Interviewer: What chemical problem does this site pose for a binder?

Designer: The target is the bifunctional protein PyrR from the Terrabacteria group, and the site is a mostly helical surface where arginines, glutamates and a histidine lie close together. A binder has to accommodate both signs of charge while covering side chains that water already solvates well. The structures and the direction of every binding change are computational predictions, with no measurement to confirm them.

Interviewer: The target sequence is: MPAKTIMDNAQIKRAVTRMTHEILEKHKGSENIVLLGIKTRGEHLAKKIQEKIAEIEGITLPTGTIDISGFRDDRPEDVNTENAVVVDTDFSDKSVVIVDDVLETGRTIRAAIDAILNTARPTMISLAILVDRGHRELPIRPDYIGKNIPTSKSEKVSVKVEEVDQESSVTIL

The starting minibinder, 65 residues long, is: PDFSGEYTDPETIAAALTYLADSLIEIYKKGNDELYRRILAFGRKDTVDVDELKELLKDAQELLQ

Predicted structure:
């Protein structure tokens, strides 16, 4: 089936830039922010936000990853959930921003929140999503959105990032 | 950069959008909160209003001259 490009690299860069400025405006001072990217593409998007904040404010934020596999509600096997959140800071009393590529049902984000709260108690958790494709099954909405792309359930949204896919794009298949 | 003329060419529109995004840092440093927020709000929209784009470009270039 022919893919339809929804965002090219320049559009993704502009969206990430805008979202980054929105995150900074929402927070007074960048020192209290911790970025946590959901593996795999969320971690690279979180890195892009971190790099932009360093450019704007001269501060490199603590940035880490979340592996949600042990917190999915459909887990059938023994999966070790220890060290699901990896970051070189104690984020107790910090503002955590979860970063991911696509929001659909909200189940991945619910699992990410569980993983975070199993580790520490931040003052706030907010959500940065490159693509909101619709079809939410939970009351979870992004605080920062790259693009709203309403899709049918039969359509597949593909986010590519240079670090994993050797190109950057958002397509519908 | 010269953004005179009609904004019917997709490449000209893309370049103008990139210029505004790249200008956010300097607009932020200049403390013009109104223009900064107008550009952010513009970027959240799903479609590009060319008249609004032209107004934002003019205001950004005047501030940063």
């Amino acid at each position: 089936m022919p893919a339809k490009t929804i965002m090219d690299n320049a559009q993704i860069k502009r969206a990430v830039t805008r979202m980054t400025h929105e995150i900074l405006e929402k927070h007074k001072g960048s020192e209290n922010i911790v970025l946590l990217g959901i593996k795999t593409r969320g971690e690279h998007l979180a890195k892009k936000i971190q790099e932009k904040i360093a450019e704007i404010e001269g501060i490199t934020l603590p940035t880490g990853t979340i592996d949600i596999s042990g917190f999915r509600d459909d887990r059938p096997e023994d999966v070790n959930t220890e060290n699901a959140v990896v970051v070189d800071t104690d984020f107790s009393d910090k503002s955590v921003v979860i970063v991911d590529d696509v929001l659909e049902t909200g189940r991945t984000i619910r699992a990410a929140i569980d993983a975070i709260l199993n580790t520490a108690r931040p003052t706030m958790i907010s959500l940065a999503i490159l693509v909101d494709r619709g079809h939410r099954e939970l009351p979870i909405r992004p605080d920062y959105i790259g693009k709203n792309i309403p899709t049918s359930k039969s359509e597949k949204v593909s986010v590519k990032v240079e670090e994993v896919d050797q190109e950057s794009s958002v397509t519908i298949l | 950069p010269d953004f005179s003329g009609e904004y019917t060419d997709p490449e000209t529109i893309a370049a103008a959008l990139t210029y505004l995004a790249d200008s956010l840092i300097e607009i932020y440093k200049k403390g013009n909160d109104e223009l900064y927020r107008r550009i952010l709000a513009f970027g959240r929209k799903d479609t590009v209003d060319v008249d609004e784009l032209k107004e934002l470009l003019k205001d950004a270039q005047e501030l940063l001259q």

Each variant is compared with the template, meaning the best design so far. What happens with L17K?

Designer: Leu17, on the binder's first helix, rests against target Arg14. With lysine there, predicted binding is essentially unchanged, so the template stays. Lys17 keeps the contact but brings a positive charge near the arginine. Its flexible chain may preserve enough packing to offset any repulsion.

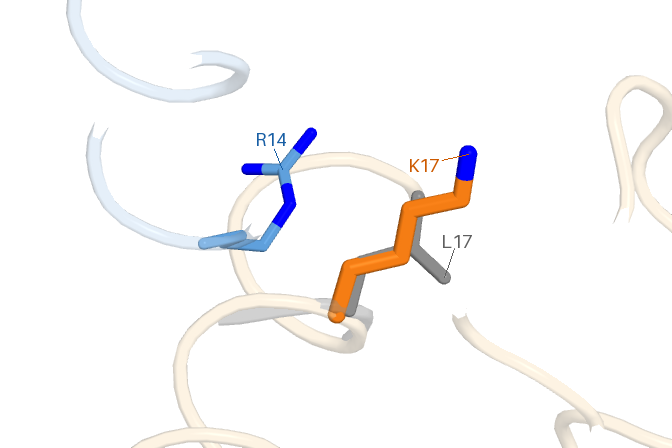
L17K beside target Arg14, with the old side chain in gray, the new one in orange and target residues in blue. Here and below, any dashes link polar atoms that lie close in one sampled model; the description keeps to bonds found in a majority of the models.

Interviewer: What about R37H together with L40Y?

Designer: Both sit on the binder's second helix. Arg37 forms a salt bridge with target Glu25, and Leu40 lies against target Arg18, His21 and Glu22. The variant comes out far behind in the prediction and cannot be placed reliably. Histidine probably cannot sustain the bridge, and tyrosine may be too bulky, but their effects cannot be separated.

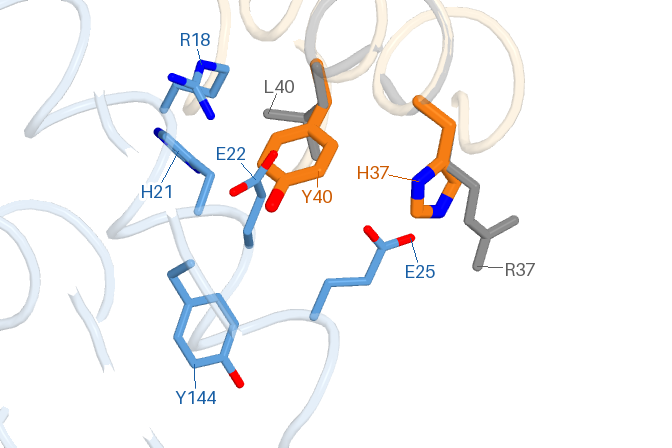
R37H and L40Y laid onto the template's pose, with target Arg18, His21, Glu22 and Glu25.

Interviewer: And G43Q?

Designer: Binder Gly43, on the second helix, hydrogen-bonds through its backbone to target Arg18. The modelled interaction gets much weaker. Gln43 loses that bond and only grazes the arginine. Binder Leu40 and Arg44 also lose their packing against target Glu22, and Arg44 ends up near the like charge of target Arg18. A large side chain here seems to disturb the whole neighbourhood.

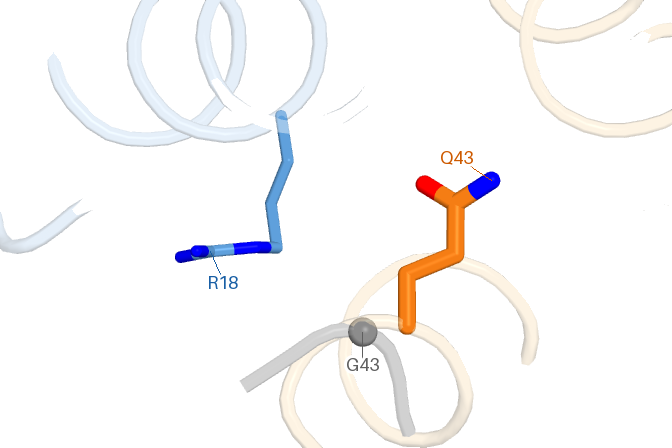
G43Q with target Arg18.

Interviewer: How does G43A compare with the template?

Designer: This adds just a methyl group to the same glycine beside target Arg18. Predicted binding is reduced, though less than with glutamine. Ala43 keeps the backbone bond and leans on the arginine, but binder Leu40 again loses target Glu22, and binder Arg44 again approaches target Arg18. The penalty grows with side-chain size, suggesting that glycine allows a particularly close fit.

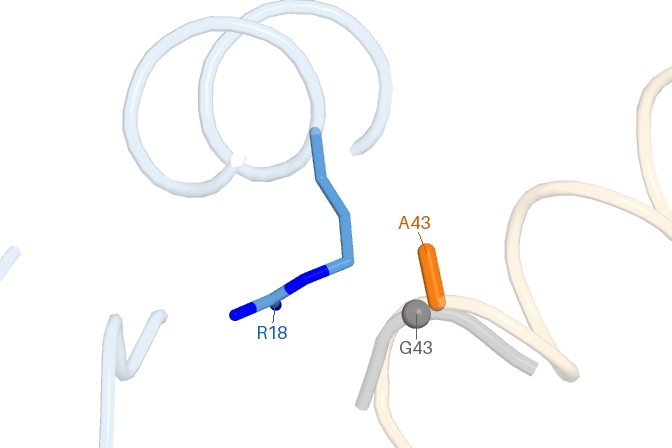
G43A with target Arg18.

Interviewer: What does L40E do?

Designer: It puts an acid in place of the binder leucine that covers target Arg18, His21 and Glu22. Predicted binding is sharply reduced, and no dependable bound arrangement emerges. Glutamate could in principle pair with the arginine, but it would also sit near target Glu22 and Glu25. Repulsion and the cost of burying a charge are plausible causes.

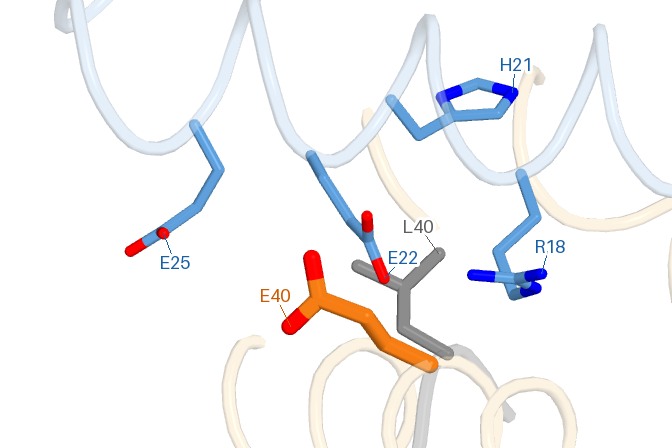
L40E among target Arg18, His21, Glu22 and Glu25.

Interviewer: And L24V with R44N?

Designer: Binder Leu24, on the first helix, touches target His21. Binder Arg44, on the second, lies along target Arg18 and Glu22 and forms a salt bridge with the latter. This pair falls far behind in the prediction, with its placement uncertain. Both swaps shorten a side chain and asparagine also removes a charge, so lost reach at either position could be responsible.

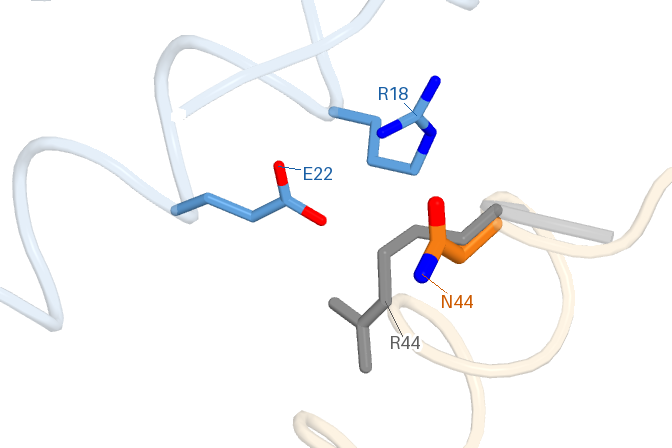
R44N laid onto the template's pose, with target Arg18 and Glu22.

Interviewer: What comes of A14D and L17D?

Designer: On the binder's first helix, Ala14 just brushes target Arg14, while Leu17 rests against it. The modelled interaction becomes far weaker, leaving no trustworthy contacts to inspect. Acids near an arginine look complementary, but aspartate is short and offers little packing surface. Two of them a helical turn apart may also repel each other.

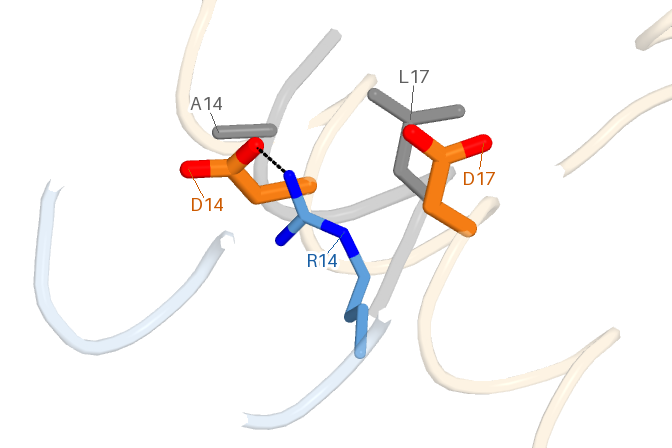
A14D and L17D with target Arg14.

Interviewer: How about Y36H with R44D?

Designer: Tyr36, on the binder's second helix, both presses against target His21 and hydrogen-bonds to it, and binder Arg44 pairs with target Glu22. Predicted binding is greatly reduced, and the binder's position is unresolved. Aspartate would turn an attraction to that glutamate into a repulsion, while histidine may fall short of tyrosine's reach. Either could contribute.

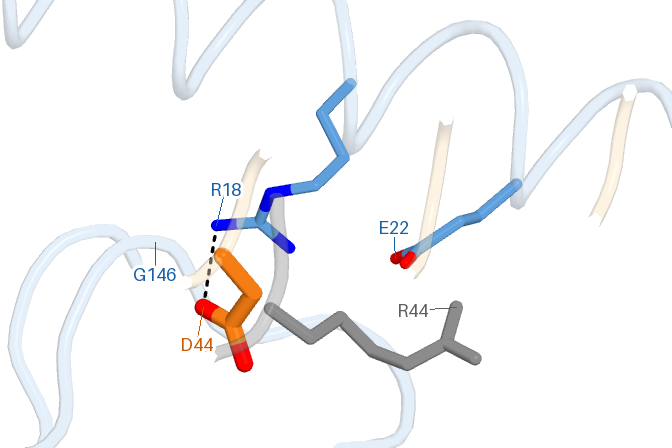
R44D with target Arg18, Glu22 and Gly146.

Interviewer: And Y36F combined with L40A?

Designer: Binder Tyr36 loses the hydroxyl available for bonding to target His21, and binder Leu40 loses most of the side chain that meets target Arg18, His21 and Glu22. The variant comes out well behind in the prediction, a large drop with no reliable docking. Alanine probably leaves a gap in the interface, although the missing hydroxyl may matter too.

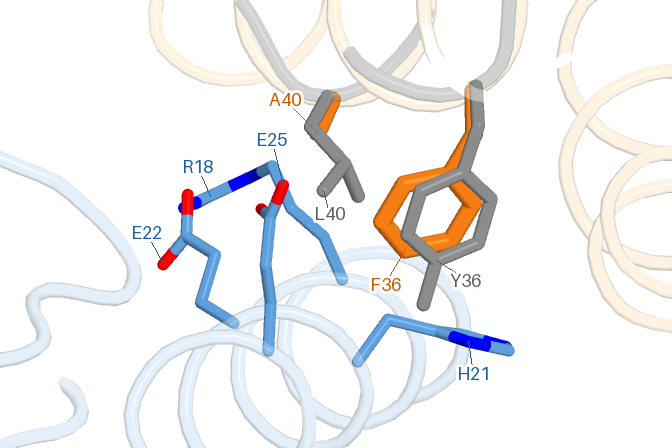
Y36F and L40A laid onto the template's pose, with target Arg18, His21, Glu22 and Glu25.

Interviewer: What about A21K and L24I?

Designer: These first-helix binder residues touch different partners: Ala21 meets target Arg14, and Leu24 meets target His21. The modelled interaction gets much weaker, and the geometry is uncertain. Lysine may crowd the arginine with bulk and positive charge, while isoleucine, which branches nearer the backbone than leucine, may fit differently. Neither effect is isolated.

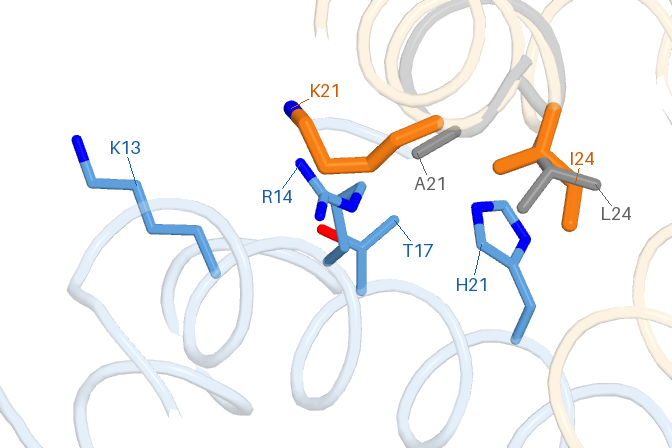
A21K and L24I laid onto the template's pose, with target Lys13, Arg14, Thr17 and His21.

Interviewer: What happens with L17Q?

Designer: This swaps the binder leucine resting against target Arg14 for a neutral amide. Predicted binding is improved, and the variant becomes the template. Gln17 lies against the same arginine, so the contacts alone do not explain the gain. Perhaps glutamine keeps enough length to pack while suiting polar surroundings better than leucine, without the positive charge that lysine brings.

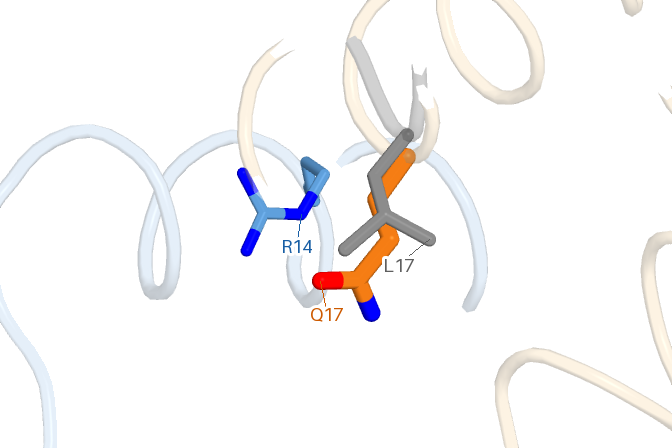
L17Q with target Arg14.

Interviewer: And Q17Y with R44E?

Designer: Binder Gln17 contacts target Arg14, and binder Arg44 bridges to target Glu22. Against the new template, the pair comes out far behind in the prediction, with no convincing bound position. Charge reversal opposite the glutamate is a likely cause, consistent with the variant containing R44D, but the bulky tyrosine cannot be excluded.

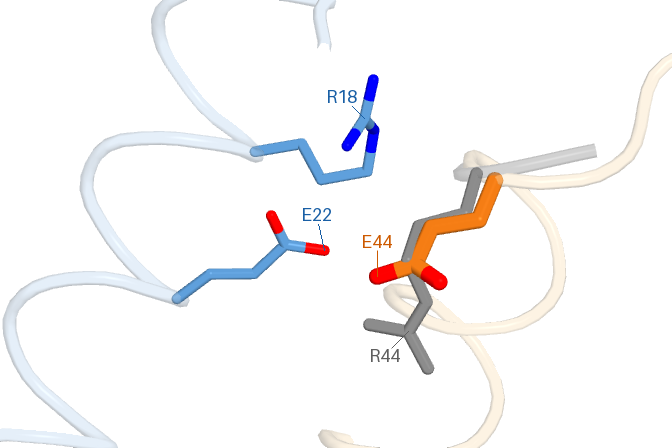
R44E laid onto the template's pose, with target Arg18 and Glu22.

Interviewer: What do I25A and L57V do together?

Designer: Ile25, on the binder's first helix, sits against target Ile56. Leu57, on its third helix, has no consistent contact with the target. The modelled interaction gets stronger, and both swaps join L17Q in the template. Ala25 only skims target His21 and Ile56, and Val57 still has no steady partner, so the contacts offer no clear explanation. A smaller residue might let the helix settle better, or valine might adjust the binder's own packing.

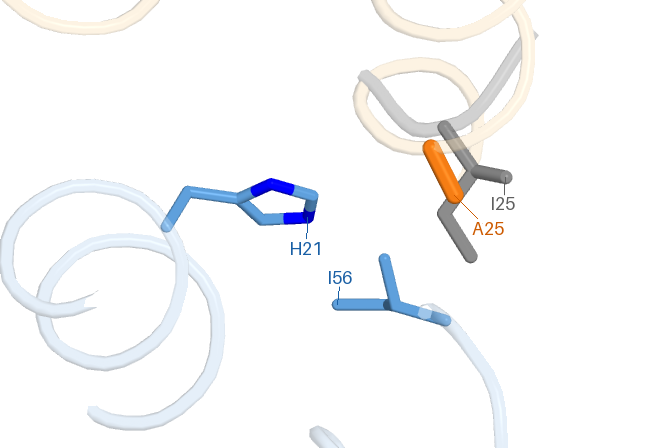
I25A with target His21 and Ile56.

Interviewer: How does Y36L fare?

Designer: Binder Tyr36 supplies both packing and a hydrogen bond to target His21. With leucine, predicted binding is reduced, so tyrosine stays. Leu36 hardly reaches the histidine. Binder Tyr28 picks up contacts with target His21 and Glu57, but these apparently do not make up for the lost ring and hydroxyl.

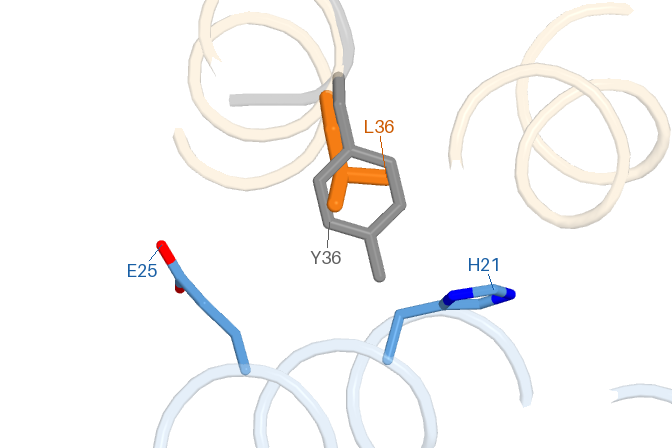
Y36L with target His21 and Glu25.

Interviewer: And A14E?

Designer: In this template, binder Ala14 makes a backbone hydrogen bond to target Arg14. The swap leaves predicted binding about the same and is not kept. Glu14 forms a salt bridge with that arginine but also comes close to target Asp8, so attraction and repulsion may roughly cancel.

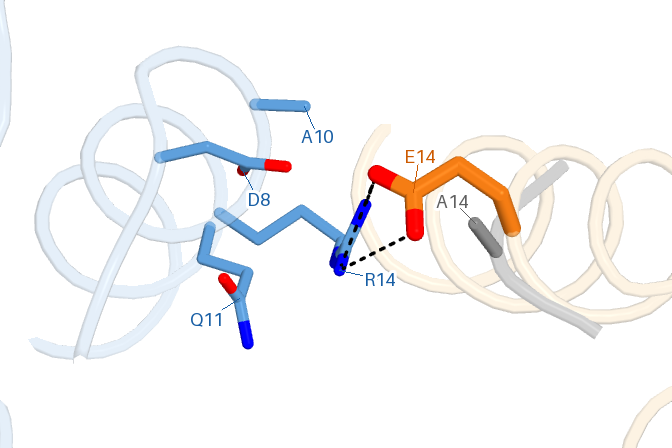
A14E with target Asp8, Ala10, Gln11 and Arg14.

Interviewer: What about L40H with R44Q?

Designer: Binder Leu40 and Arg44 both lie against target Arg18 and Glu22 here, with Arg44 providing the salt bridge. The modelled interaction weakens greatly, and the complex has no well-defined arrangement. Both replacements can form hydrogen bonds, but that seems a poor exchange for a hydrophobic surface and a full positive charge. Their individual costs are unknown.

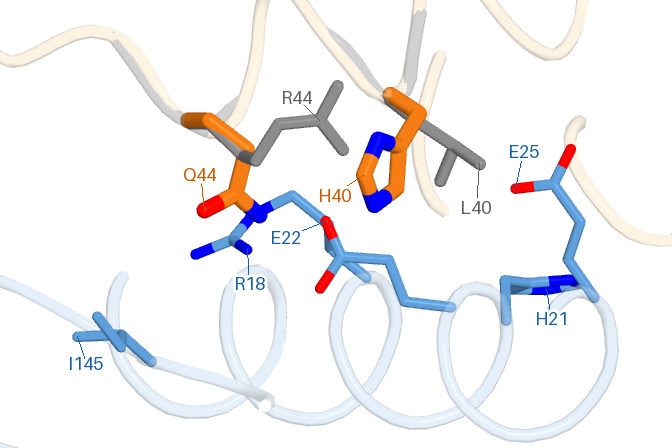
L40H and R44Q laid onto the template's pose, with target Arg18, His21, Glu22 and Glu25.

Interviewer: What does T18D do?

Designer: Thr18, on the binder's first helix, hydrogen-bonds to target Arg14. The variant comes out roughly level in the prediction, so the template keeps threonine. Asp18 replaces the hydrogen bond with a salt bridge. The extra attraction may be offset by the greater cost of pulling water away from a charged group.

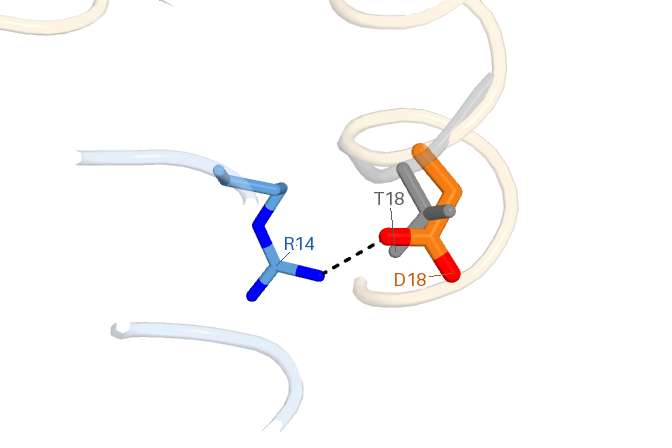
T18D with target Arg14.

Interviewer: And A21E?

Designer: Binder Ala21 sets its methyl group against target Arg14. With glutamate, predicted binding is greatly reduced. Glu21 still touches the arginine but forms no salt bridge, and packing against target Glu25 passes from binder Arg37 to binder Tyr36. That distant change suggests the larger side chain shifts how the binder sits.

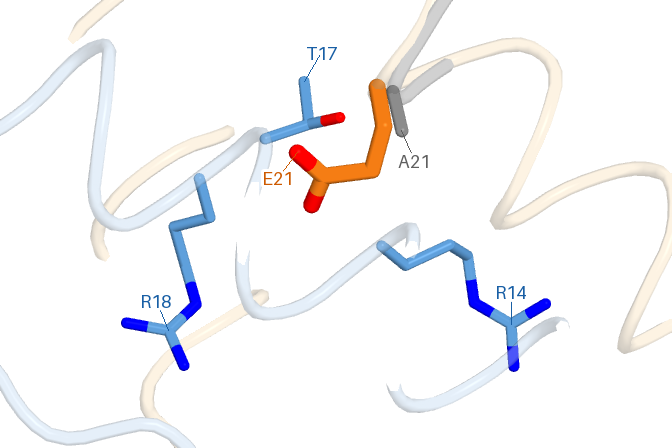
A21E with target Arg14, Thr17 and Arg18.

Interviewer: Which design is best overall?

Designer: The template carrying L17Q, I25A and L57V, which comes out far ahead of the start in the prediction and has a confidently modelled interface. Its sequence is: PDFSGEYTDPETIAAAQTYLADSLAEIYKKGNDELYRRILAFGRKDTVDVDELKELVKDAQELLQ

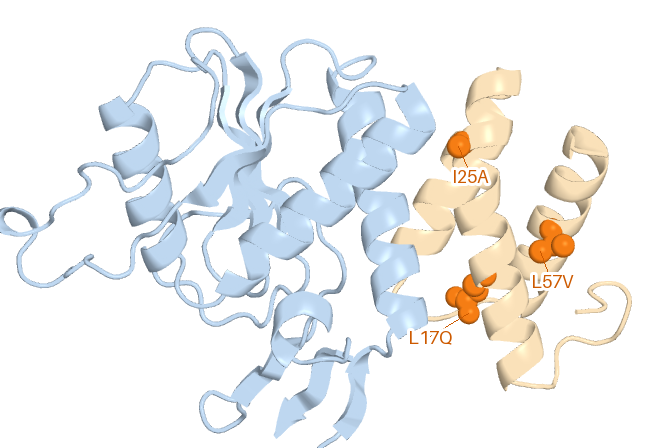
The whole final complex, with the target in pale blue, the binder in pale orange and the side chains changed by L17Q, I25A and L57V as orange spheres.

Interviewer: What does this target want from a binder?

Designer: On the binder's second helix, the predictions favor a leucine at position 40, against target Arg18 and Glu22, flanked by arginines at 37 and 44 that pair with target Glu25 and Glu22 respectively. The case for those arginines rests on contacts and double swaps. Single swaps support Leu40, Tyr36 for reaching target His21, and Gly43 for a close backbone approach to target Arg18.

On the first helix, they favor neutral residues around target Arg14: glutamine at 17, a hydrogen-bonding threonine at 18 and a small alanine at 21. Salt bridges from binder positions 14 or 18 are tolerated but add no predicted binding. Binder Leu24 covers target His21, and alanine is favored at 25, at least alongside valine at 57.

The things to avoid on the binder, according to the predictions, are added bulk at 43, long charged side chains at 21, an acid at 40, paired aspartates at 14 and 17, and combinations that give up either arginine's salt bridge.